# Nanobody designs against a GIY-YIG domain-containing protein

The target is a GIY-YIG domain-containing protein from Alphaproteobacteria: MDTKSSIGSDGKVQKTNIQTGRDLIKSQIPLLPQKPGVYRMLDEGGNVLYVGKAVNLKKRVVSYTKPERISQRILRMVSETRKLEIITTHTEVEALLLESNLIKQFKPRFNVLLRDDKSFAQYIFTRR

The starting binder is a nanobody, numbered sequentially rather than by an antibody scheme: QVQLVESGGGLVRTGGSLRLSCAASGSDISIFMVKWYRQAPGLQREWIATILVGGATDYASSVEGRFTGSRENEETVYLYLNNLEPEDTAVYYCEVLDGASFSYYWGQGTQVTVSS

Computed backbone of the complex, before any changes:
């Protein structure tokens, strides 16, 4: 079984890593609830890239598939994403606390990088 | 494989107390979240409590002030039921999120019966 790429009838087209990550995330959206909770993104090796929380899991995950206004760090994270997992909670407070504990345990690379996203975005803006 | 066992149910009189436990077994299990539910005959399953890793708790208004959740260790969580009323009669279930597998598990339930 060869699952490495898709090839069109003309034999020329391969998905980019960004397209692969985005297509994975898009494929999960119909299955996502409109409930509060947490989610995690994993790479091909099963490493946890990012843990996030949402008031509405479906809406939050949809935002990762919208190409406009996505930061470079978010695009890099999406490009590496190969699995999305979610946990629903009953309240937003539960989601906040669960997210905090999951971040402490897994220390995902992109939680650190995206915590500095404001500084990175200002740096990019000032270099125009 | 993760297995969950709820225990501690039984028959008590109005005003009594019980301690329910939710114990998970399996290699490398780590409870990140336990949700307690109950289901009375003829009614829908009702969420009643959440106990998170780190010890934080959240309760449905129907039980707040009477029920208290606590974490014993990485594999066991308790729910203390105080000032029980006949309306608390139900099968009580725990749903566990294992942090390592990021998966939910359910137990078989434990019966609580509160007599007048």
């Amino acid at each position: 079984m060869d699952t490495k790429s898709s090839i069109g009838s003309d034999g020329k087209v391969q998905k980019t890593n960004i397209q692969t990550g985005r297509d994975l995330i898009k494929s999960q959206i119909p299955l996502l609830p409109q409930k509060p909770g947490v989610y995690r993104m994993l790479d091909e090796g099963g490493n946890v890239l990012y843990v996030g929380k949402a008031v509405n899991l479906k809406k939050r995950v949809v935002s990762y598939t919208k190409p406009e206004r996505i930061s470079q760090r978010i695009l890099r994270m999406v490009s590496e994403t190969r699995k999305l997992e979610i946990i629903t909670t009953h309240t937003e407070v539960e989601a906040l606390l669960l997210e905090s504990n999951l971040i402490k345990q897994f220390k995902p690379r992109f939680n650190v990088l995206l915590r500095d996203d404001k500084s990175f975005a200002q740096y990019i803006f000032t270099r125009r | 494989q993760v297995q969950l066992v709820e225990s501690g149910g039984g028959l008590v009189r109005t005003g009594g107390s019980l301690r329910l436990s939710c114990a998970a077994s399996g290699s490398d299990i780590s409870i990140f979240m336990v949700k307690w539910y109950r289901q009375a005959p003829g009614l829908q399953r009702e969420w009643i409590a959440t106990i998170l890793v780190g010890g934080a708790t959240d309760y449905a208004s129907s039980v707040e002030g009477r029920f208290t959740g606590s974490r014993e260790n990485e594999e066991t969580v308790y729910l203390y039921l105080n000032n029980l009323e006949p309306e608390d009669t139900a099968v009580y279930y725990c749903e566990v999120l294992d942090g390592a597998s990021f998966s939910y598990y359910w137990g078989q339930g434990t019966q609580v019966t509160v007599s007048s």

Every structure and every verdict on binding here comes from computation, not experiment.

## F32Y and F102Y

Binding after F32Y and F102Y is predicted to be weaker. In the starting design, F32 of CDR1 lies against the target's helical L98, L102 and Q105, while F102 of CDR3 covers its R40, E85, I86, I87 and L102. The variant cannot be placed reliably on the target. Each change adds a hydroxyl, which may be hard to accommodate in a close, partly hydrophobic contact, but either could be responsible. The starting design remains the template, the best so far and the basis for the next change.

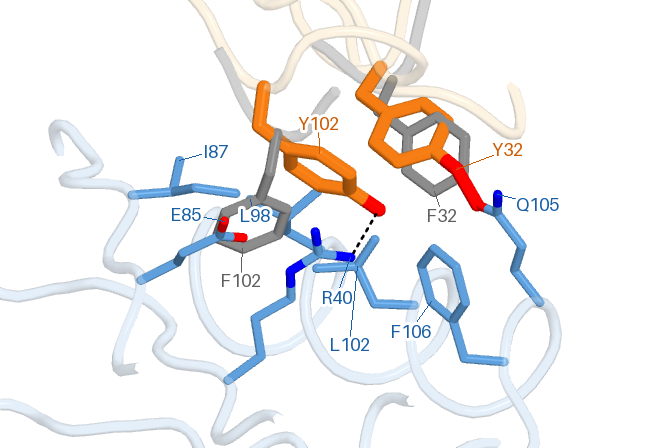
F32Y and F102Y, with old side chains in gray, new ones in orange and target residues, including R40, I87, L98 and L102, in blue. Here and below, any dashes link polar atoms that lie close in one sampled model; the text follows the consensus of the predictions, so the two can differ.

## D58L and S101A

With D58L and S101A, binding is expected to stay about level with the template. D58 in CDR2 hydrogen-bonds to the target's T91 but sits close to the like charge of its E94. Leucine gives up both the bond and the charge, resting on target V93 and E94, so the loss and gain may cancel. In CDR3, residue 101 only grazes target R40 as either serine or alanine, while the binder's A100 gains a backbone hydrogen bond to that arginine. Neither change is kept.

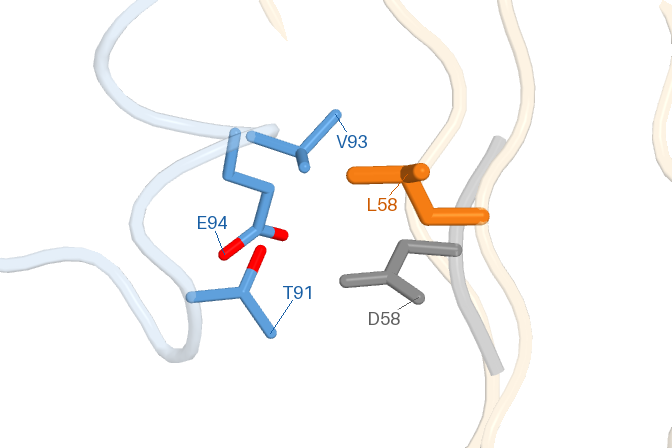
D58L beside target T91, V93 and E94.

## I31V and D58V

The complex bearing I31V and D58V is likely much tighter than the template's. Residue 31 in CDR1 has no lasting target contact before or after. V58 loses the hydrogen bond to target T91 and stays against E94 without repelling it. The binder's framework W47 now reaches T91, and its A100 backbone again bonds to target R40.

Charge relief plausibly helps, but leucine offered that too. The smaller, beta-branched valine may fit better, or I31V may act indirectly. Both changes enter the template.

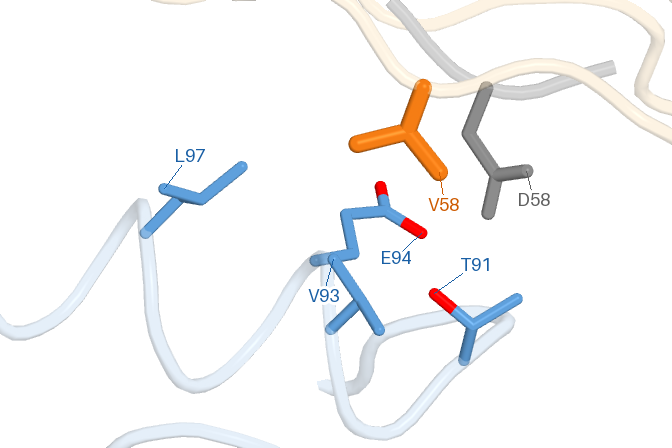
D58V with target T91, V93, E94 and L97.

## G54D and A100E

Together, G54D and A100E enhance predicted affinity. G54 in CDR2 has no persistent contact, whereas aspartate lies against the target's N101 and hydrogen-bonds to it. In CDR3, E100 retains the backbone bond to target R40, adds a hydrogen bond to Q105 and leans on F106. The binder's W47 also picks up target E94.

Both carboxylates find amide partners that can donate hydrogen bonds, a reasonable explanation for the gain, though the credit cannot be divided. Both are carried forward.

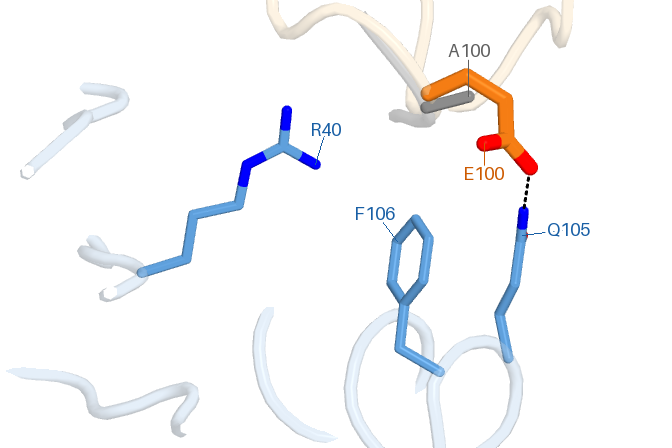
A100E with target R40, Q105 and F106.

## F102I

The F102I variant is predicted to bind less strongly than the template. Isoleucine still touches the target's R40 and I87 but no longer reaches its E85, I86 or L102. The binder also loses a bond from its G99 backbone to R40 and the contact of its Y104 with I87. Hydrophobicity alone appears insufficient: the broad ring probably both covers this patch and steadies the surrounding CDR3. F102 stays.

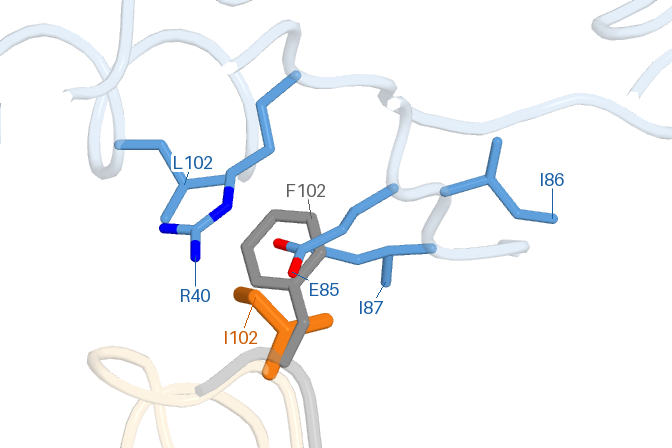
F102I against target R40, E85, I86, I87 and L102.

## T50A and F102K

It seems that T50A and F102K, placed in the template, are strongly unfavorable to predicted binding. No dependable model of the complex emerges, so only the old contacts offer guidance. Alanine removes the CDR2 hydroxyl that bonds to the target's E94. Lysine replaces the CDR3 ring with a flexible, positive side chain, which may suit neither the target's hydrophobic I87 nor its positive R40. Either could do the damage, and both are dropped.

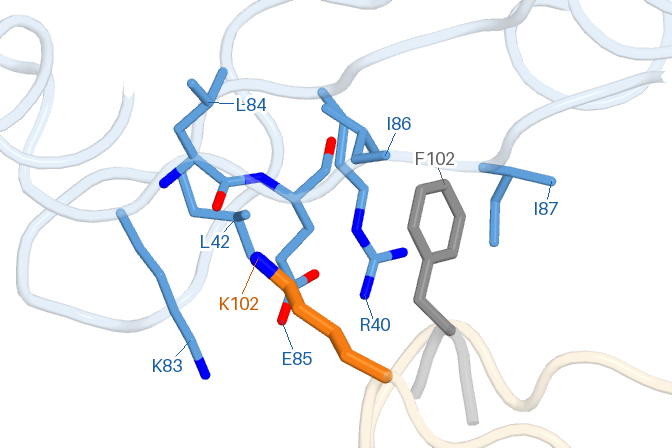
F102K laid onto the earlier design's pose, near target R40, E85, I86 and I87.

## L97R

Binding after L97R is computed to be weaker. The binder's L97, in CDR3, rests on the target's I87, and arginine keeps that contact. The losses come elsewhere: D54 lets go of target N101, and Y104 of target I87. A long, charged side chain at this hydrophobic spot may shift the binder enough to disturb even CDR2. The template keeps leucine.

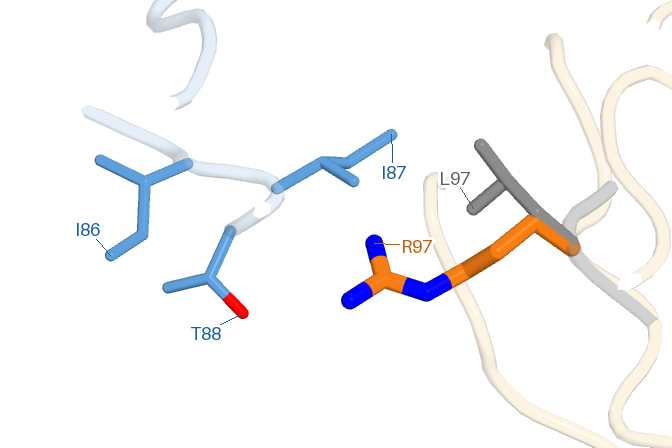
L97R near target I86, I87 and T88, with the old binder laid onto the new pose.

## V53S and G99S

Once V53S and G99S are introduced, binding is expected to decrease. V53 in CDR2 sits against the target's N101, which serine scarcely reaches, and the neighboring D54 loses its hold on N101 too. In CDR3, S99 preserves the backbone bond to target R40 and adds a hydrogen bond to Q105. That addition apparently cannot offset the loosening around N101, although S99 may carry a cost of its own. The template is unchanged.

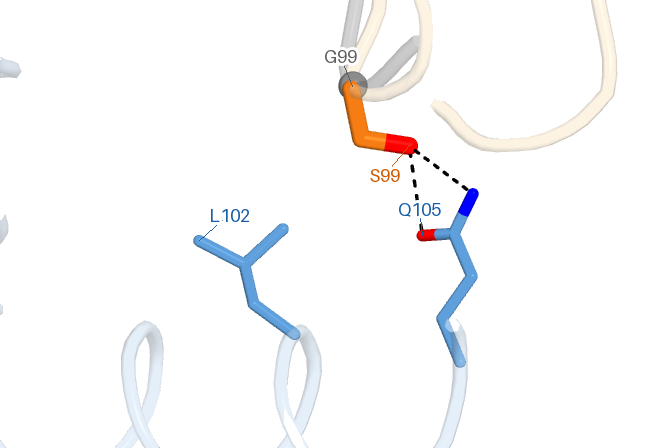
G99S beside target L102 and Q105.

## L52Y and A56L

With L52Y and A56L, the complex is likely far looser than the template's. These CDR2 residues face a target helix, L52 meeting its L97 and L98, and A56 its L97. Both replacements are bulkier, and the variant finds no convincing binding position. Crowding of an already snug contact is a plausible cause, though it cannot be pinned on either change. Neither is retained.

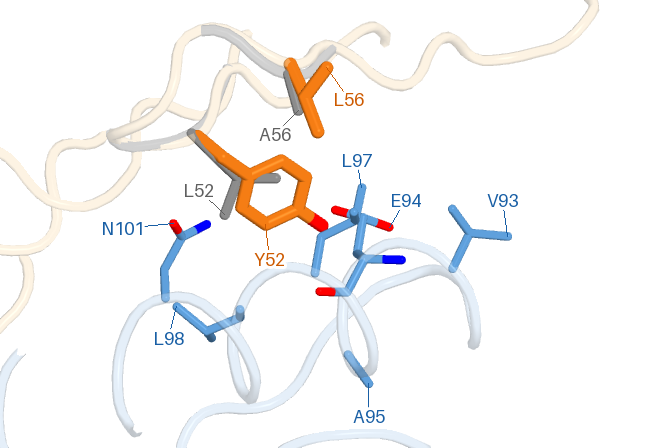
L52Y and A56L laid onto the earlier design's pose, facing target E94, L97, L98 and N101.

## G99W

The G99W substitution sharply reduces predicted affinity. Like glycine, tryptophan bonds to the target's R40 through its backbone, and its ring spreads over target L98, N101, L102 and Q105. But the binder's F32 loses its contacts with L98, N101 and L102. The indole seems to compete for a surface that CDR1 already covers, so its new contacts come at a neighbor's expense. Glycine stays.

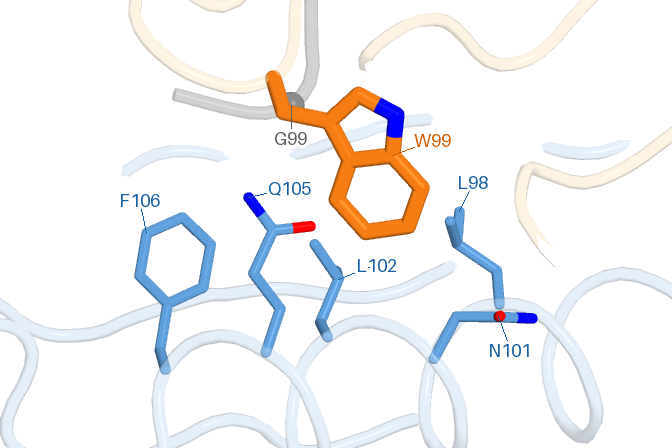
G99W with target L98, N101, L102, Q105 and F106.

## Y104L

The Y104L variant is predicted to bind much more strongly than the template. This CDR3 position touches the target's I87 as either tyrosine or leucine, so the contacts do not explain the size of the gain. A compact aliphatic side chain may simply nest better against isoleucine than a phenol does. Y104L joins the template.

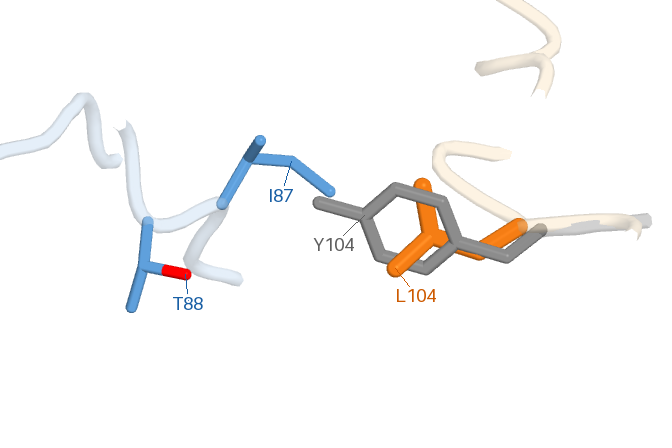
Y104L beside target I87 and T88.

## F102L

In the modelled complex, F102L appears unfavorable to binding. Leucine behaves much as isoleucine did at this CDR3 position, keeping the target's R40 and I87 while losing its E85, I86 and L102. The binder's G99 again loses its backbone bond to R40. The shared pattern suggests that these branched side chains lack the ring's reach, and phenylalanine is retained.

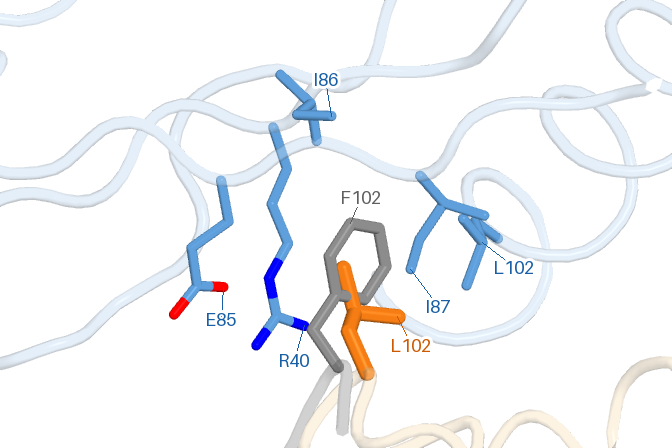
F102L against target R40, E85, I86, I87 and L102.

## V53Q and S101W

Predicted binding after V53Q and S101W is weaker. Despite its length, glutamine makes only a glancing contact with the target's N101, where valine sat firmly. In CDR3, tryptophan merely skims target R40 and E85, as serine did, so its bulk buys no evident grip. Both polar replacements for V53 loosen the N101 contact, hinting that valine's compact hydrophobic shape matters, though neither was tried alone. The template stands.

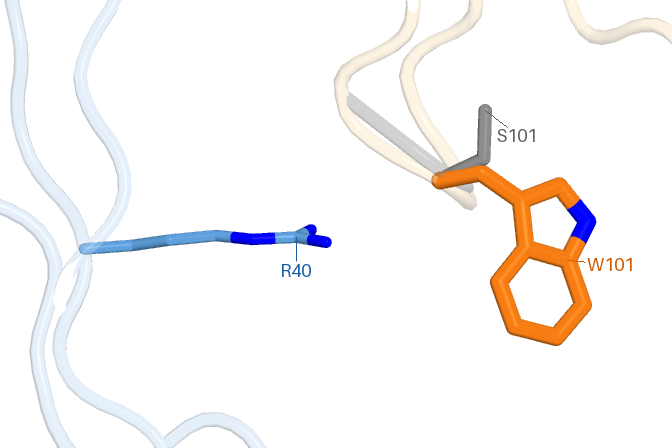
S101W near target R40.

## T50A and F102Y

With T50A and F102Y, binding is expected to fall steeply. The variant has no trustworthy placement on the target. Alanine cannot make T50's hydrogen bond to target E94, and tyrosine adds a hydroxyl to the ring that covers target I87 and its neighbors. Each change has appeared in another poorly ranked pair, which makes both suspect without isolating either. Neither is adopted.

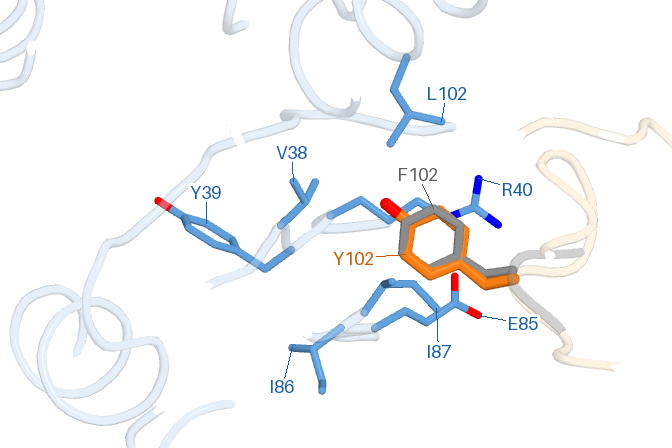
F102Y among target V38, Y39, R40, I87 and L102.

## E100D and F102W

The complex carrying E100D and F102W is likely looser than the template's. Aspartate keeps the backbone bond to the target's R40 but, one methylene shorter, reaches neither its Q105 nor its F106. Tryptophan preserves all of phenylalanine's contacts and adds a hydrogen bond to the backbone of target I86. The shortened acid is the more visible suspect, but the larger ring could also introduce strain. Both changes are set aside.

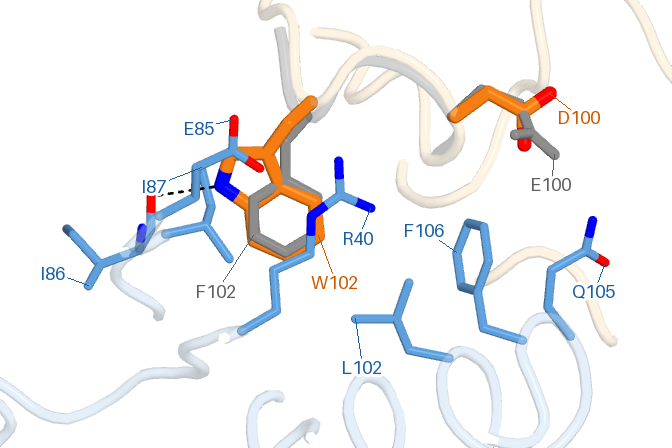
E100D and F102W with target R40, I86, I87, Q105 and F106.

## What this target wants from a binder

The best design carries I31V, G54D, D58V, A100E and Y104L. It has a confidently modelled interface and is predicted to bind far better than the starting nanobody: QVQLVESGGGLVRTGGSLRLSCAASGSDISVFMVKWYRQAPGLQREWIATILVDGATVYASSVEGRFTGSRENEETVYLYLNNLEPEDTAVYYCEVLDGESFSLYWGQGTQVTVSS

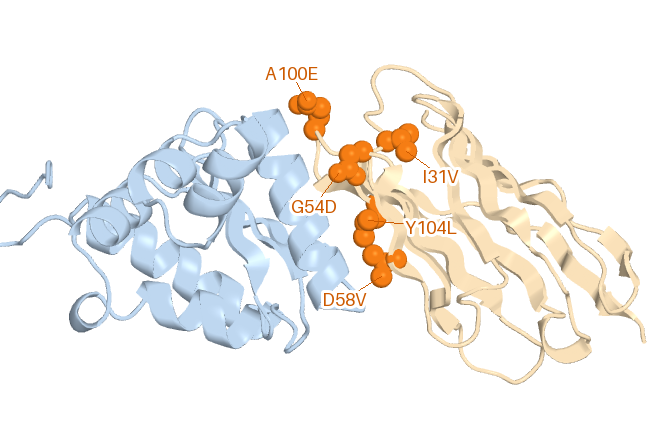
The final complex, with the target in pale blue, the binder in pale orange and side chains that differ from the start as orange spheres.

The predictions favor closely fitted hydrophobic side chains on two target surfaces. Against the helix, the binder's F32, M33, L52 and A56 together cover target L97, L98 and L102. Against the strand, the binder's L97, F102 and L104 gather around target I87. Position 102 does best with phenylalanine, and 104 does much better with leucine than tyrosine.

Polar contacts surround these patches. The binder's K35 bonds to the target's T88 backbone and its Y37 to H90, beside the W47 ring, though none of these was varied. The favored CDR2 has the T50 hydroxyl and a small, uncharged V58 at target E94, with V53 and D54 at N101. In CDR3, the backbone at 99 and 100 holds target R40, while a glutamate at 100 is long enough to reach Q105 and F106.

The predictions argue against bulk at binder position 99, arginine at 97, and leucine or isoleucine at 102. With less certainty, because the changes came in pairs, they also disfavor enlarging 52 and 56, making 53 polar, shortening E100, removing the hydroxyl at 50, or adding one at 32 or 102. A new contact is worth judging by what it costs the contacts already there.